# Designing a helical minibinder for a Zooshikella glyoxalase-family protein

A surface that mixes acidic side chains, a few hydrophobic ones and stretches of loop is an awkward thing to bind. A partner must cover the nonpolar parts while replacing the hydrogen bonds that nearby polar groups make with water. Such a surface lies on our target, a glyoxalase/bleomycin resistance/dioxygenase family protein from Zooshikella, whose sequence here may represent a single domain.

Target: MNQPDFSLHHVALTCRNLEKQQQFYEKLGFNLQRRYSDAHCSIIHMLLGSFCLEMFVFTESASPILEPKPLAQHLKQPGWQHIALKVSDLLAAREWFINEHGLIPSEIQQGRTGIQYFFIQDPEENYVEIIQA

Starting 64-residue minibinder: QTLKEILEEGKKLVKEGKLSEETAEKFKKLIHKNAKGELTRKERKAFQEAHQEIRKKIKEAENQ

Modelled complex:
């Protein structure tokens, strides 16, 4: 049986402000790999290790902005949820967000699979999960 | 510094007249809603603003 040789390449987001998104993810250790622009859109690729985040801004606004739901409600909504980033020390990471970046993370929770986690929001108000391996 | 520790520093500043009681009470209330994952967008913004105000006052007090 000849399954195609799939591998992970990227996850994509459409954004309103690429500069703020780039600055935020750079603080998390992502590095800008590629930039593209034409009359219709701008695109950036940002890498953290082998993980690629592809972000778009379109010249024409397409839709009204939807307000993000509270975290508890968001987590129950079917669909693509969030990306997760791993750290070695979850408590230290949570304090780092609070003290060095002025963010308000969710409380640390123990997941049903035994993974500890909390959530932050990026500048586009997407939820980003931080976990401890 | 945890959010609860920041709140306790804020309460000390309230007693010293360096932070409004209103800001400290707002921060305390929003810590509780944050723990439940129930903050609305408006409440998250208010929480961030209160957090920033308290952090600013703590830093000012440390520089005295």
């Amino acid at each position: 049986m000849n399954q195609p040789d799939f591998s992970l390449h990227h996850v994509a987001l459409t954004c309103r402000n690429l500069e703020k998104q780039q600055q935020f993810y750079e603080k998390l250790g992502f590095n800008l790999q590629r930039r593209y622009s034409d009359a219709h859109c701008s695109i950036i690729h940002m890498l953290l290790g082998s993980f690629c985040l592809e972000m778009f801004v379109f010249t024409e606004s397409a839709s009204p902005i939807l307000e993000p739901k509270p975290l508890a409600q968001h987590l129950k909504q079917p669909g693509w949820q969030h990306i997760a980033l791993k750290v070695s020390d979850l408590l230290a990471a949570r304090e780092w967000f609070i003290n060095e970046h002025g963010l308000i993370p969710s409380e640390i929770q123990q997941g049903r699979t035994g993974i500890q986690y909390f959530f932050i929001q990026d500048p586009e108000e997407n939820y980003v999960e931080i976990i401890q391996a | 510094q945890t959010l609860k520790e920041i709140l306790e520093e804020g309460k000390k500043l309230v007693k010293e007249g360096k932070l409004s009681e209103e800001t400290a009470e707002k921060f305390k209330k929003l810590i509780h809603k944050n723990a439940k994952g129930e903050l609305t967008r408006k409440e998250r913004k208010a929480f961030q603003e209160a957090h920033q105000e308290i952090r600013k006052k703590i830093k000012e007090a440390e520089n005295q």

All structures and outcomes here are computed rather than measured, with each change judged by how a predictive model rates the interface. Each variant is built on the best design so far and compared with it. The model cannot place the starting design on the target with confidence, so its residues have no reliable contacts.

## Around the binder's helices and loops

The first variant, Ala35Phe/Leu39Ile, puts an aromatic ring in the binder's second helix and a β-branched residue in the following loop. The modelled interface deteriorates. The placement remains uncertain, so no contact explains why.

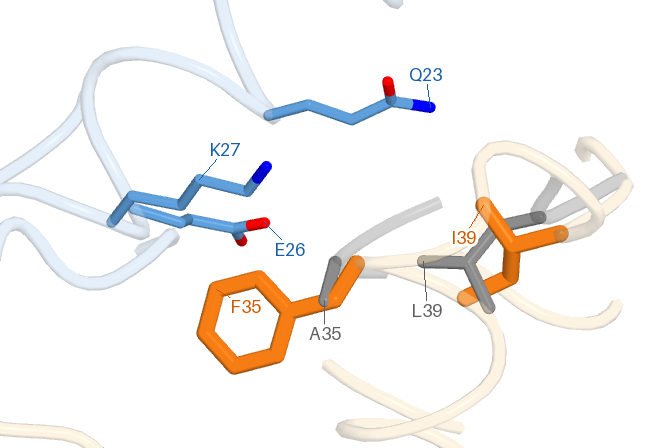
Ala35Phe/Leu39Ile with target Gln23, Glu26 and Lys27, the designs superimposed, showing old side chains in gray, new ones in orange and target residues in blue. In every panel, a dashed line is a polar contact in that particular model; a bond that most other predictions lack is treated as absent in the text.

Arg55Glu reverses a charge in the third helix. Predicted binding is weaker, again without a dependable binding mode. Extra negative charge might suit an acidic surface poorly, but that is conjecture.

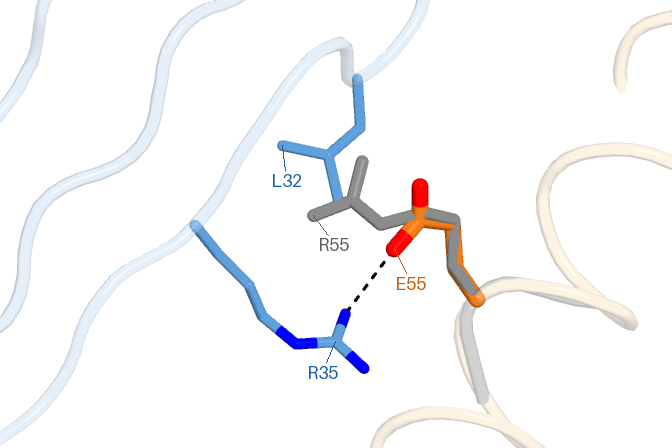
Arg55Glu with target Leu32 and Arg35, the designs superimposed.

Gln1Leu/Ile6Lys makes the N-terminus more hydrophobic and adds a charge to the first helix. The pair is predicted to be neutral and is not kept. The binder still has no settled position.

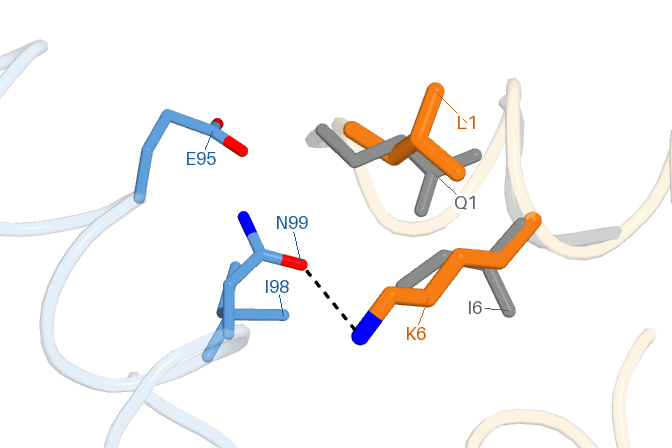
Gln1Leu/Ile6Lys with target Glu95, Ile98 and Asn99.

Gln1Lys/Glu38Gln adds a positive charge at the terminus and removes a negative one from the loop before the third helix. Predicted binding is about the same, so this shift in net charge does not appear sufficient to anchor the binder.

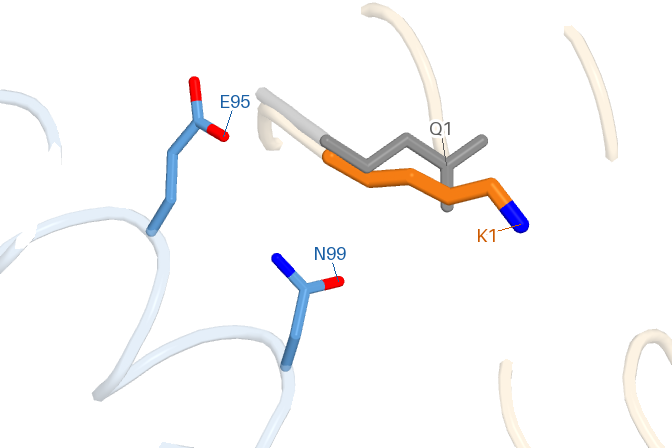
Gln1Lys with target Glu95 and Asn99.

Leu3Val shortens a hydrophobic side chain in the first helix. The variant is expected to be a weaker binder. Valine has less reach and favors helices less than leucine, though without a reliable complex neither explanation can be checked.

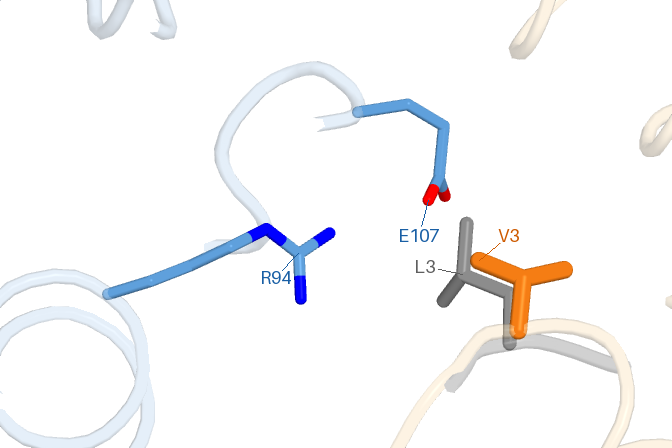
Leu3Val with target Arg94 and Glu107, the designs superimposed.

Gly37Pro/Gln48Ala stiffens the loop and trims a polar side chain in the third helix. The combination is predicted to be deleterious, and the placement stays unresolved. Proline might exclude a loop conformation that glycine allows.

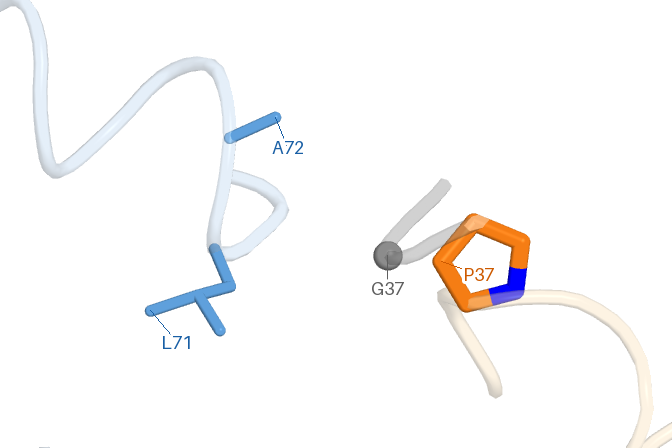
Gly37Pro with target Leu71 and Ala72.

Gln1Glu/Leu39Phe/Arg44Trp brings an acid to the terminus and aromatic rings to the loop and third helix. The modelled interface deteriorates. The added bulk yields no well-defined complex, and the three effects cannot be separated.

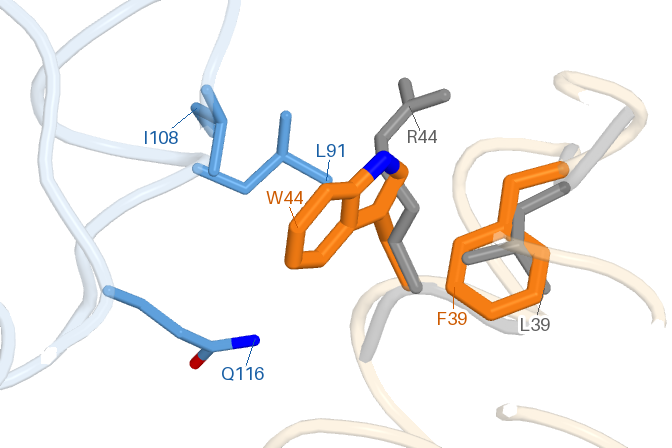
Leu39Phe and Arg44Trp with target Leu91, Ile108 and Gln116, the designs superimposed.

Gln1Met/Gly37Asn alters the terminus and the loop glycine of the still unplaced starting design. Predicted binding is stronger, and this becomes the best design so far, now confidently positioned. The backbone of binder Met1 hydrogen-bonds to target Asn99. Binder Asn37 rests against target Leu71 and Ala72, making backbone-to-backbone hydrogen bonds with both. Asparagine tolerates some of the unusual backbone angles that glycine does, so it may shape the loop for this pairing, but either change could be responsible.

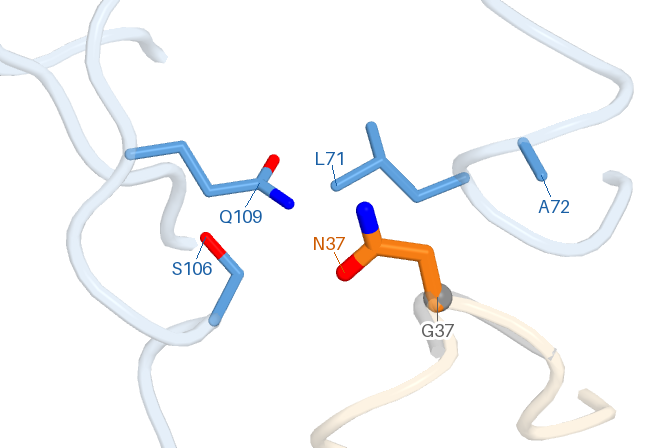
Gly37Asn with target Leu71, Ala72, Ser106 and Gln109.

## The third helix and the loop leading into it

Arg41Glu/Phe47Lys changes two contacts in the third helix. Binder Arg41 lies against target Glu67, Pro68 and Glu125, forming a salt bridge with Glu125, while binder Phe47 sits on target Ile104. Predicted binding is far weaker, and the model can no longer place the binder. Both changes look mismatched, since one sets an acid among acids and the other a charge against a hydrophobic side chain.

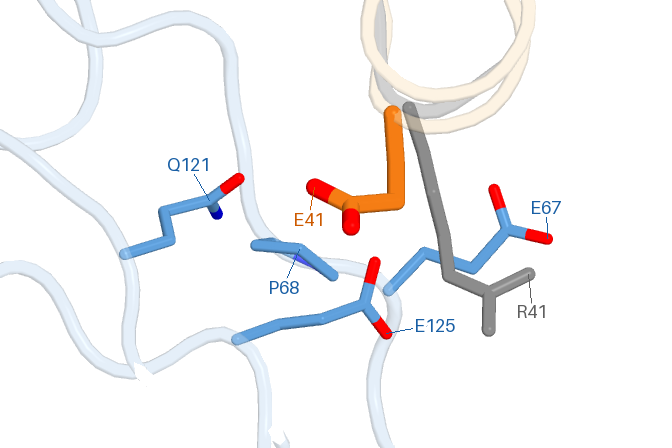
Arg41Glu with target Glu67, Pro68, Gln121 and Glu125, the designs superimposed.

Leu39Trp/Arg55Tyr introduces two aromatic residues. Binder Leu39 only grazes target Pro70, whereas binder Arg55 lies along target Asn99 and hydrogen-bonds to it. The modelled interface deteriorates sharply, leaving no trustworthy binding mode. The rings may fit poorly at one position or both.

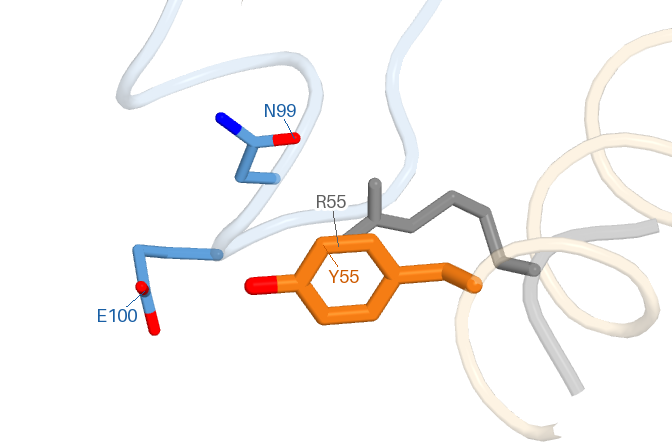
Arg55Tyr with target Asn99 and Glu100.

Met1Arg/Leu39Ala/Arg44Val replaces the residues that meet target Asn99, Pro70 and Gln121, respectively, the last through both packing and a hydrogen bond. The variant is expected to be a much weaker binder, and its position becomes uncertain. Valine cannot reproduce the side-chain hydrogen bonds of arginine, which is one possible cost among the three changes.

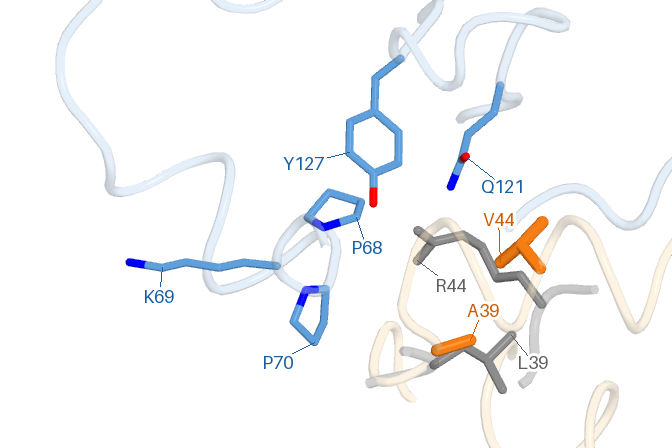
Leu39Ala and Arg44Val with target Pro68, Lys69, Pro70, Gln121 and Tyr127.

Thr40Val/Arg41Pro/Phe47Leu alters a light touch on target Pro70, the salt bridge to Glu125 and the ring on Ile104. Predicted binding is weaker, although a defined complex survives. Binder Val40 packs against Pro70, Pro41 against Pro68, Gln121 and Glu125, and Leu47 against Ile104. Binder Gln48 also gains contacts with target Leu103 and Ile104. However, the salt bridge disappears, as do the backbone bonds from binder Asn37 to target Leu71 and Ala72. The new packing apparently fails to repay these polar losses.

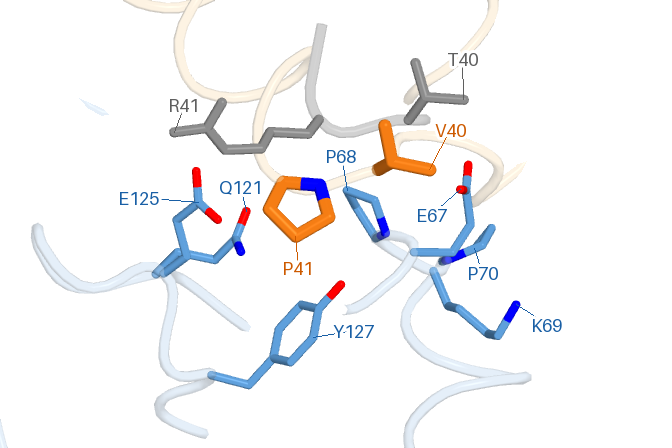
Thr40Val and Arg41Pro with target Glu67, Pro68, Pro70, Gln121 and Glu125.

## Facing the target's Ile98–Ile104 stretch

Lys42Glu/Gln48Val/Gln52Arg changes three positions in the third helix. Binder Lys42 has no consistent partner, Gln48 skims target Gly102, Leu103 and Ile104, and Gln52 skims Gly102. The modelled interface improves, and all three changes are carried forward. The contacts do not explain the gain: Val48 only brushes Gly102 and Ile104, and neither Glu42 nor Arg52 holds a steady contact. The effect may be indirect, perhaps through how the helix sits.

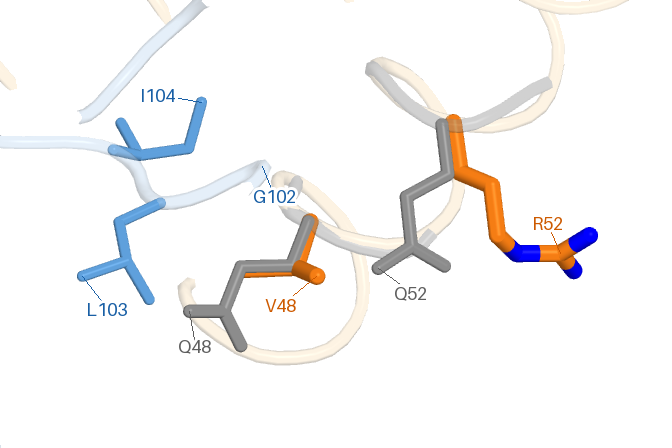
Gln48Val and Gln52Arg with target Gly102, Leu103 and Ile104.

Arg44Phe/His51Met replaces two polar residues with hydrophobic ones. Binder Arg44 hydrogen-bonds to target Gln121, and binder His51 nestles against target Ile98, Gly102 and Ile104. The pair is predicted to be strongly deleterious, and the model loses confidence in the placement. Neither new side chain is a hydrogen-bond donor, which may matter on such a polar surface.

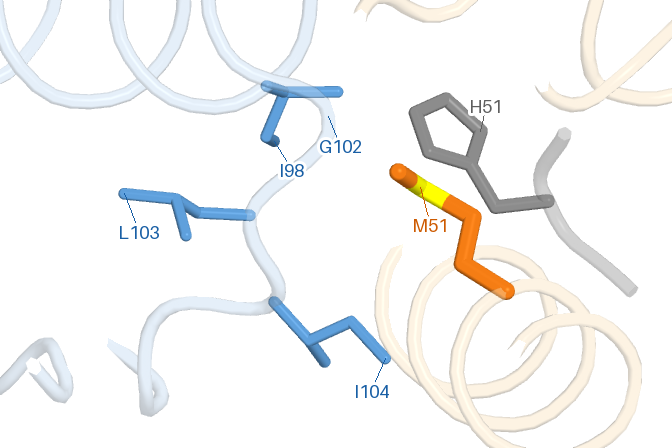
His51Met with target Ile98, Gly102, Leu103 and Ile104.

Leu39Ala/Arg55His shortens the residues that meet target Pro70 and Asn99. Predicted binding is much weaker, with no reliable complex left. Every variant that alters binder Leu39 has fared worse, so it may support the loop despite its marginal target contact. It is never changed alone, however, and here His55 could be the cause.

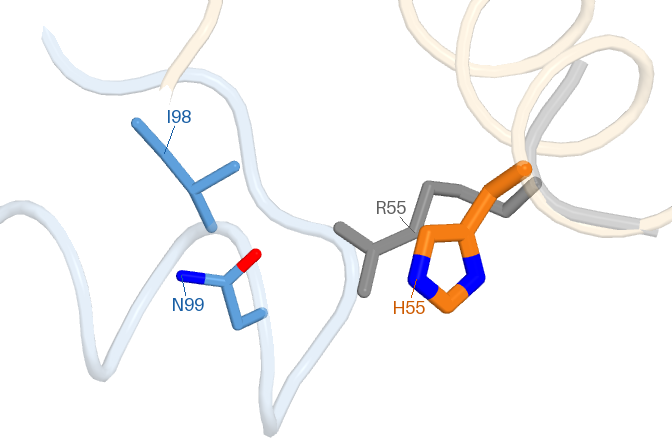
Arg55His with target Ile98 and Asn99, the designs superimposed.

Phe47Ala removes the binder's ring from target Ile104. The change is predicted to be beneficial and is kept. Ala47 makes only faint contact with Ile104, but binder Asn34 now packs against that residue, and binder His51 gains hydrogen bonds to the backbone of target Gly102 and Leu103. The ring probably held its neighbors away from the target loop. Because this change is made alone, it shows that a smaller side chain can give a better modelled fit.

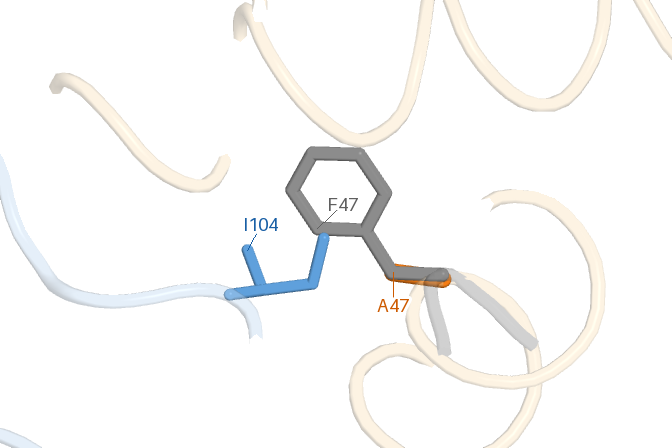
Phe47Ala with target Ile104.

Leu3Val returns in this new setting, where binder Leu3 is seen resting on target Ile98 and Ile104. The modelled interface deteriorates, as it did with this change before. Val3 just reaches target Arg94, Ile98 and Ile104. Binder Ile31 gains a contact with Ile104, but binder Arg55 loses its hydrogen bond to the backbone of target Asn99. Leucine's extra length seems necessary to cover the two isoleucines.

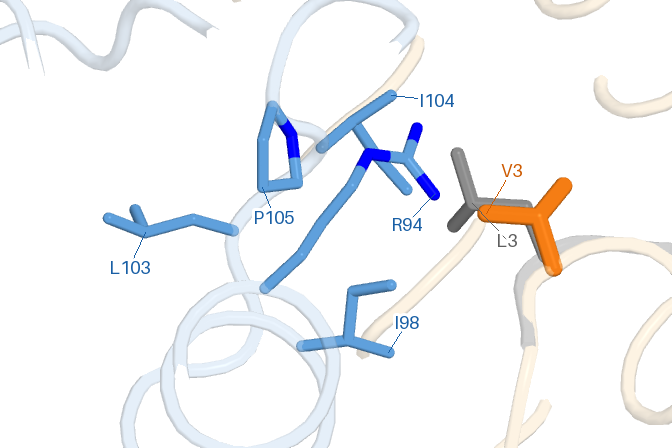
Leu3Val with target Arg94, Ile98, Leu103, Ile104 and Pro105.

His51Asn/Arg55Leu changes neighboring turns of the third helix. Binder His51 packs on target Ile98, Gly102 and Ile104 and bonds to the backbone of Gly102 and Leu103, while binder Arg55 bonds to both the side chain and backbone of target Asn99. The variant is expected to be a stronger binder, and both changes are kept. Asn51 hydrogen-bonds to the backbone of Ile98 and Gly102 while touching Gly102 and Ile104, and Leu55 packs against Asn99.

Elsewhere, binder Met1 gains a backbone hydrogen bond to target Glu95, and binder Ala47 and Val48 settle onto target Ile104 and Leu103, respectively. Binder Asn37 loses its backbone bonds to target Leu71 and Ala72. The binder appears to trade that loop contact for a closer fit around Ile104, though neither change can be credited alone.

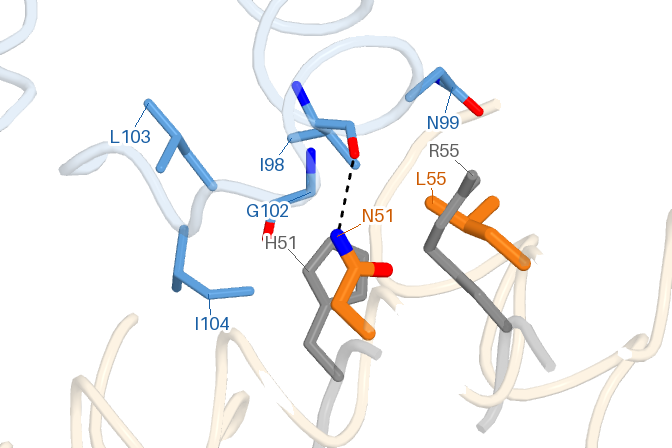
His51Asn/Arg55Leu with target Ile98, Asn99, Gly102, Leu103 and Ile104.

## The interface as a whole

This last variant is the best overall. It carries Gln1Met/Gly37Asn/Lys42Glu/Phe47Ala/Gln48Val/His51Asn/Gln52Arg/Arg55Leu, and its predicted binding is far stronger than that of the starting design, with a confidently modelled interface.

Final design: MTLKEILEEGKKLVKEGKLSEETAEKFKKLIHKNAKNELTREERKAAVEANREILKKIKEAENQ

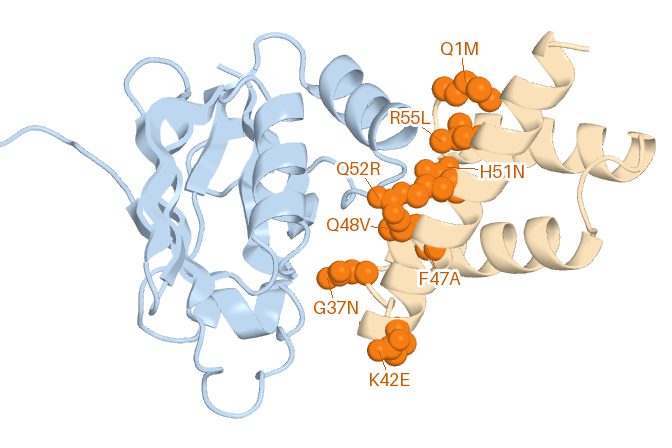
The whole final complex, with the target in pale blue, the binder in pale orange and side chains that differ from the start as orange spheres.

## What this target wants from a binder

The predictions favor close, compact packing around target Ile98, Leu103 and Ile104. Binder position 3 does better with leucine than valine, and position 47 does better with alanine than phenylalanine. These are the firmest lessons, because single changes test them. Binder Val48 covers target Leu103, and binder Leu55 lies on target Asn99.

Around this patch, the modelled interface relies on hydrogen bonds, many to the target's backbone. Binder Asn51 reaches Ile98 and Gly102, Arg52 reaches His101, Arg44 now reaches Ile104, and Asn34 reaches Pro105. Side chains that donate hydrogen bonds suit these positions, while the backbone of binder Met1 engages target Glu95 and Asn99. On the acidic flank, the predictions favor arginine at binder position 41, where it forms salt bridges with target Glu67 and Glu125.

They argue against shortening binder Leu3 or crowding target Ile104 with a ring at position 47. More tentatively, since these changes come only in combination, they disfavor removing the charge at 41, putting hydrophobic residues at 44 or 51, placing rings at 55 and replacing Leu39.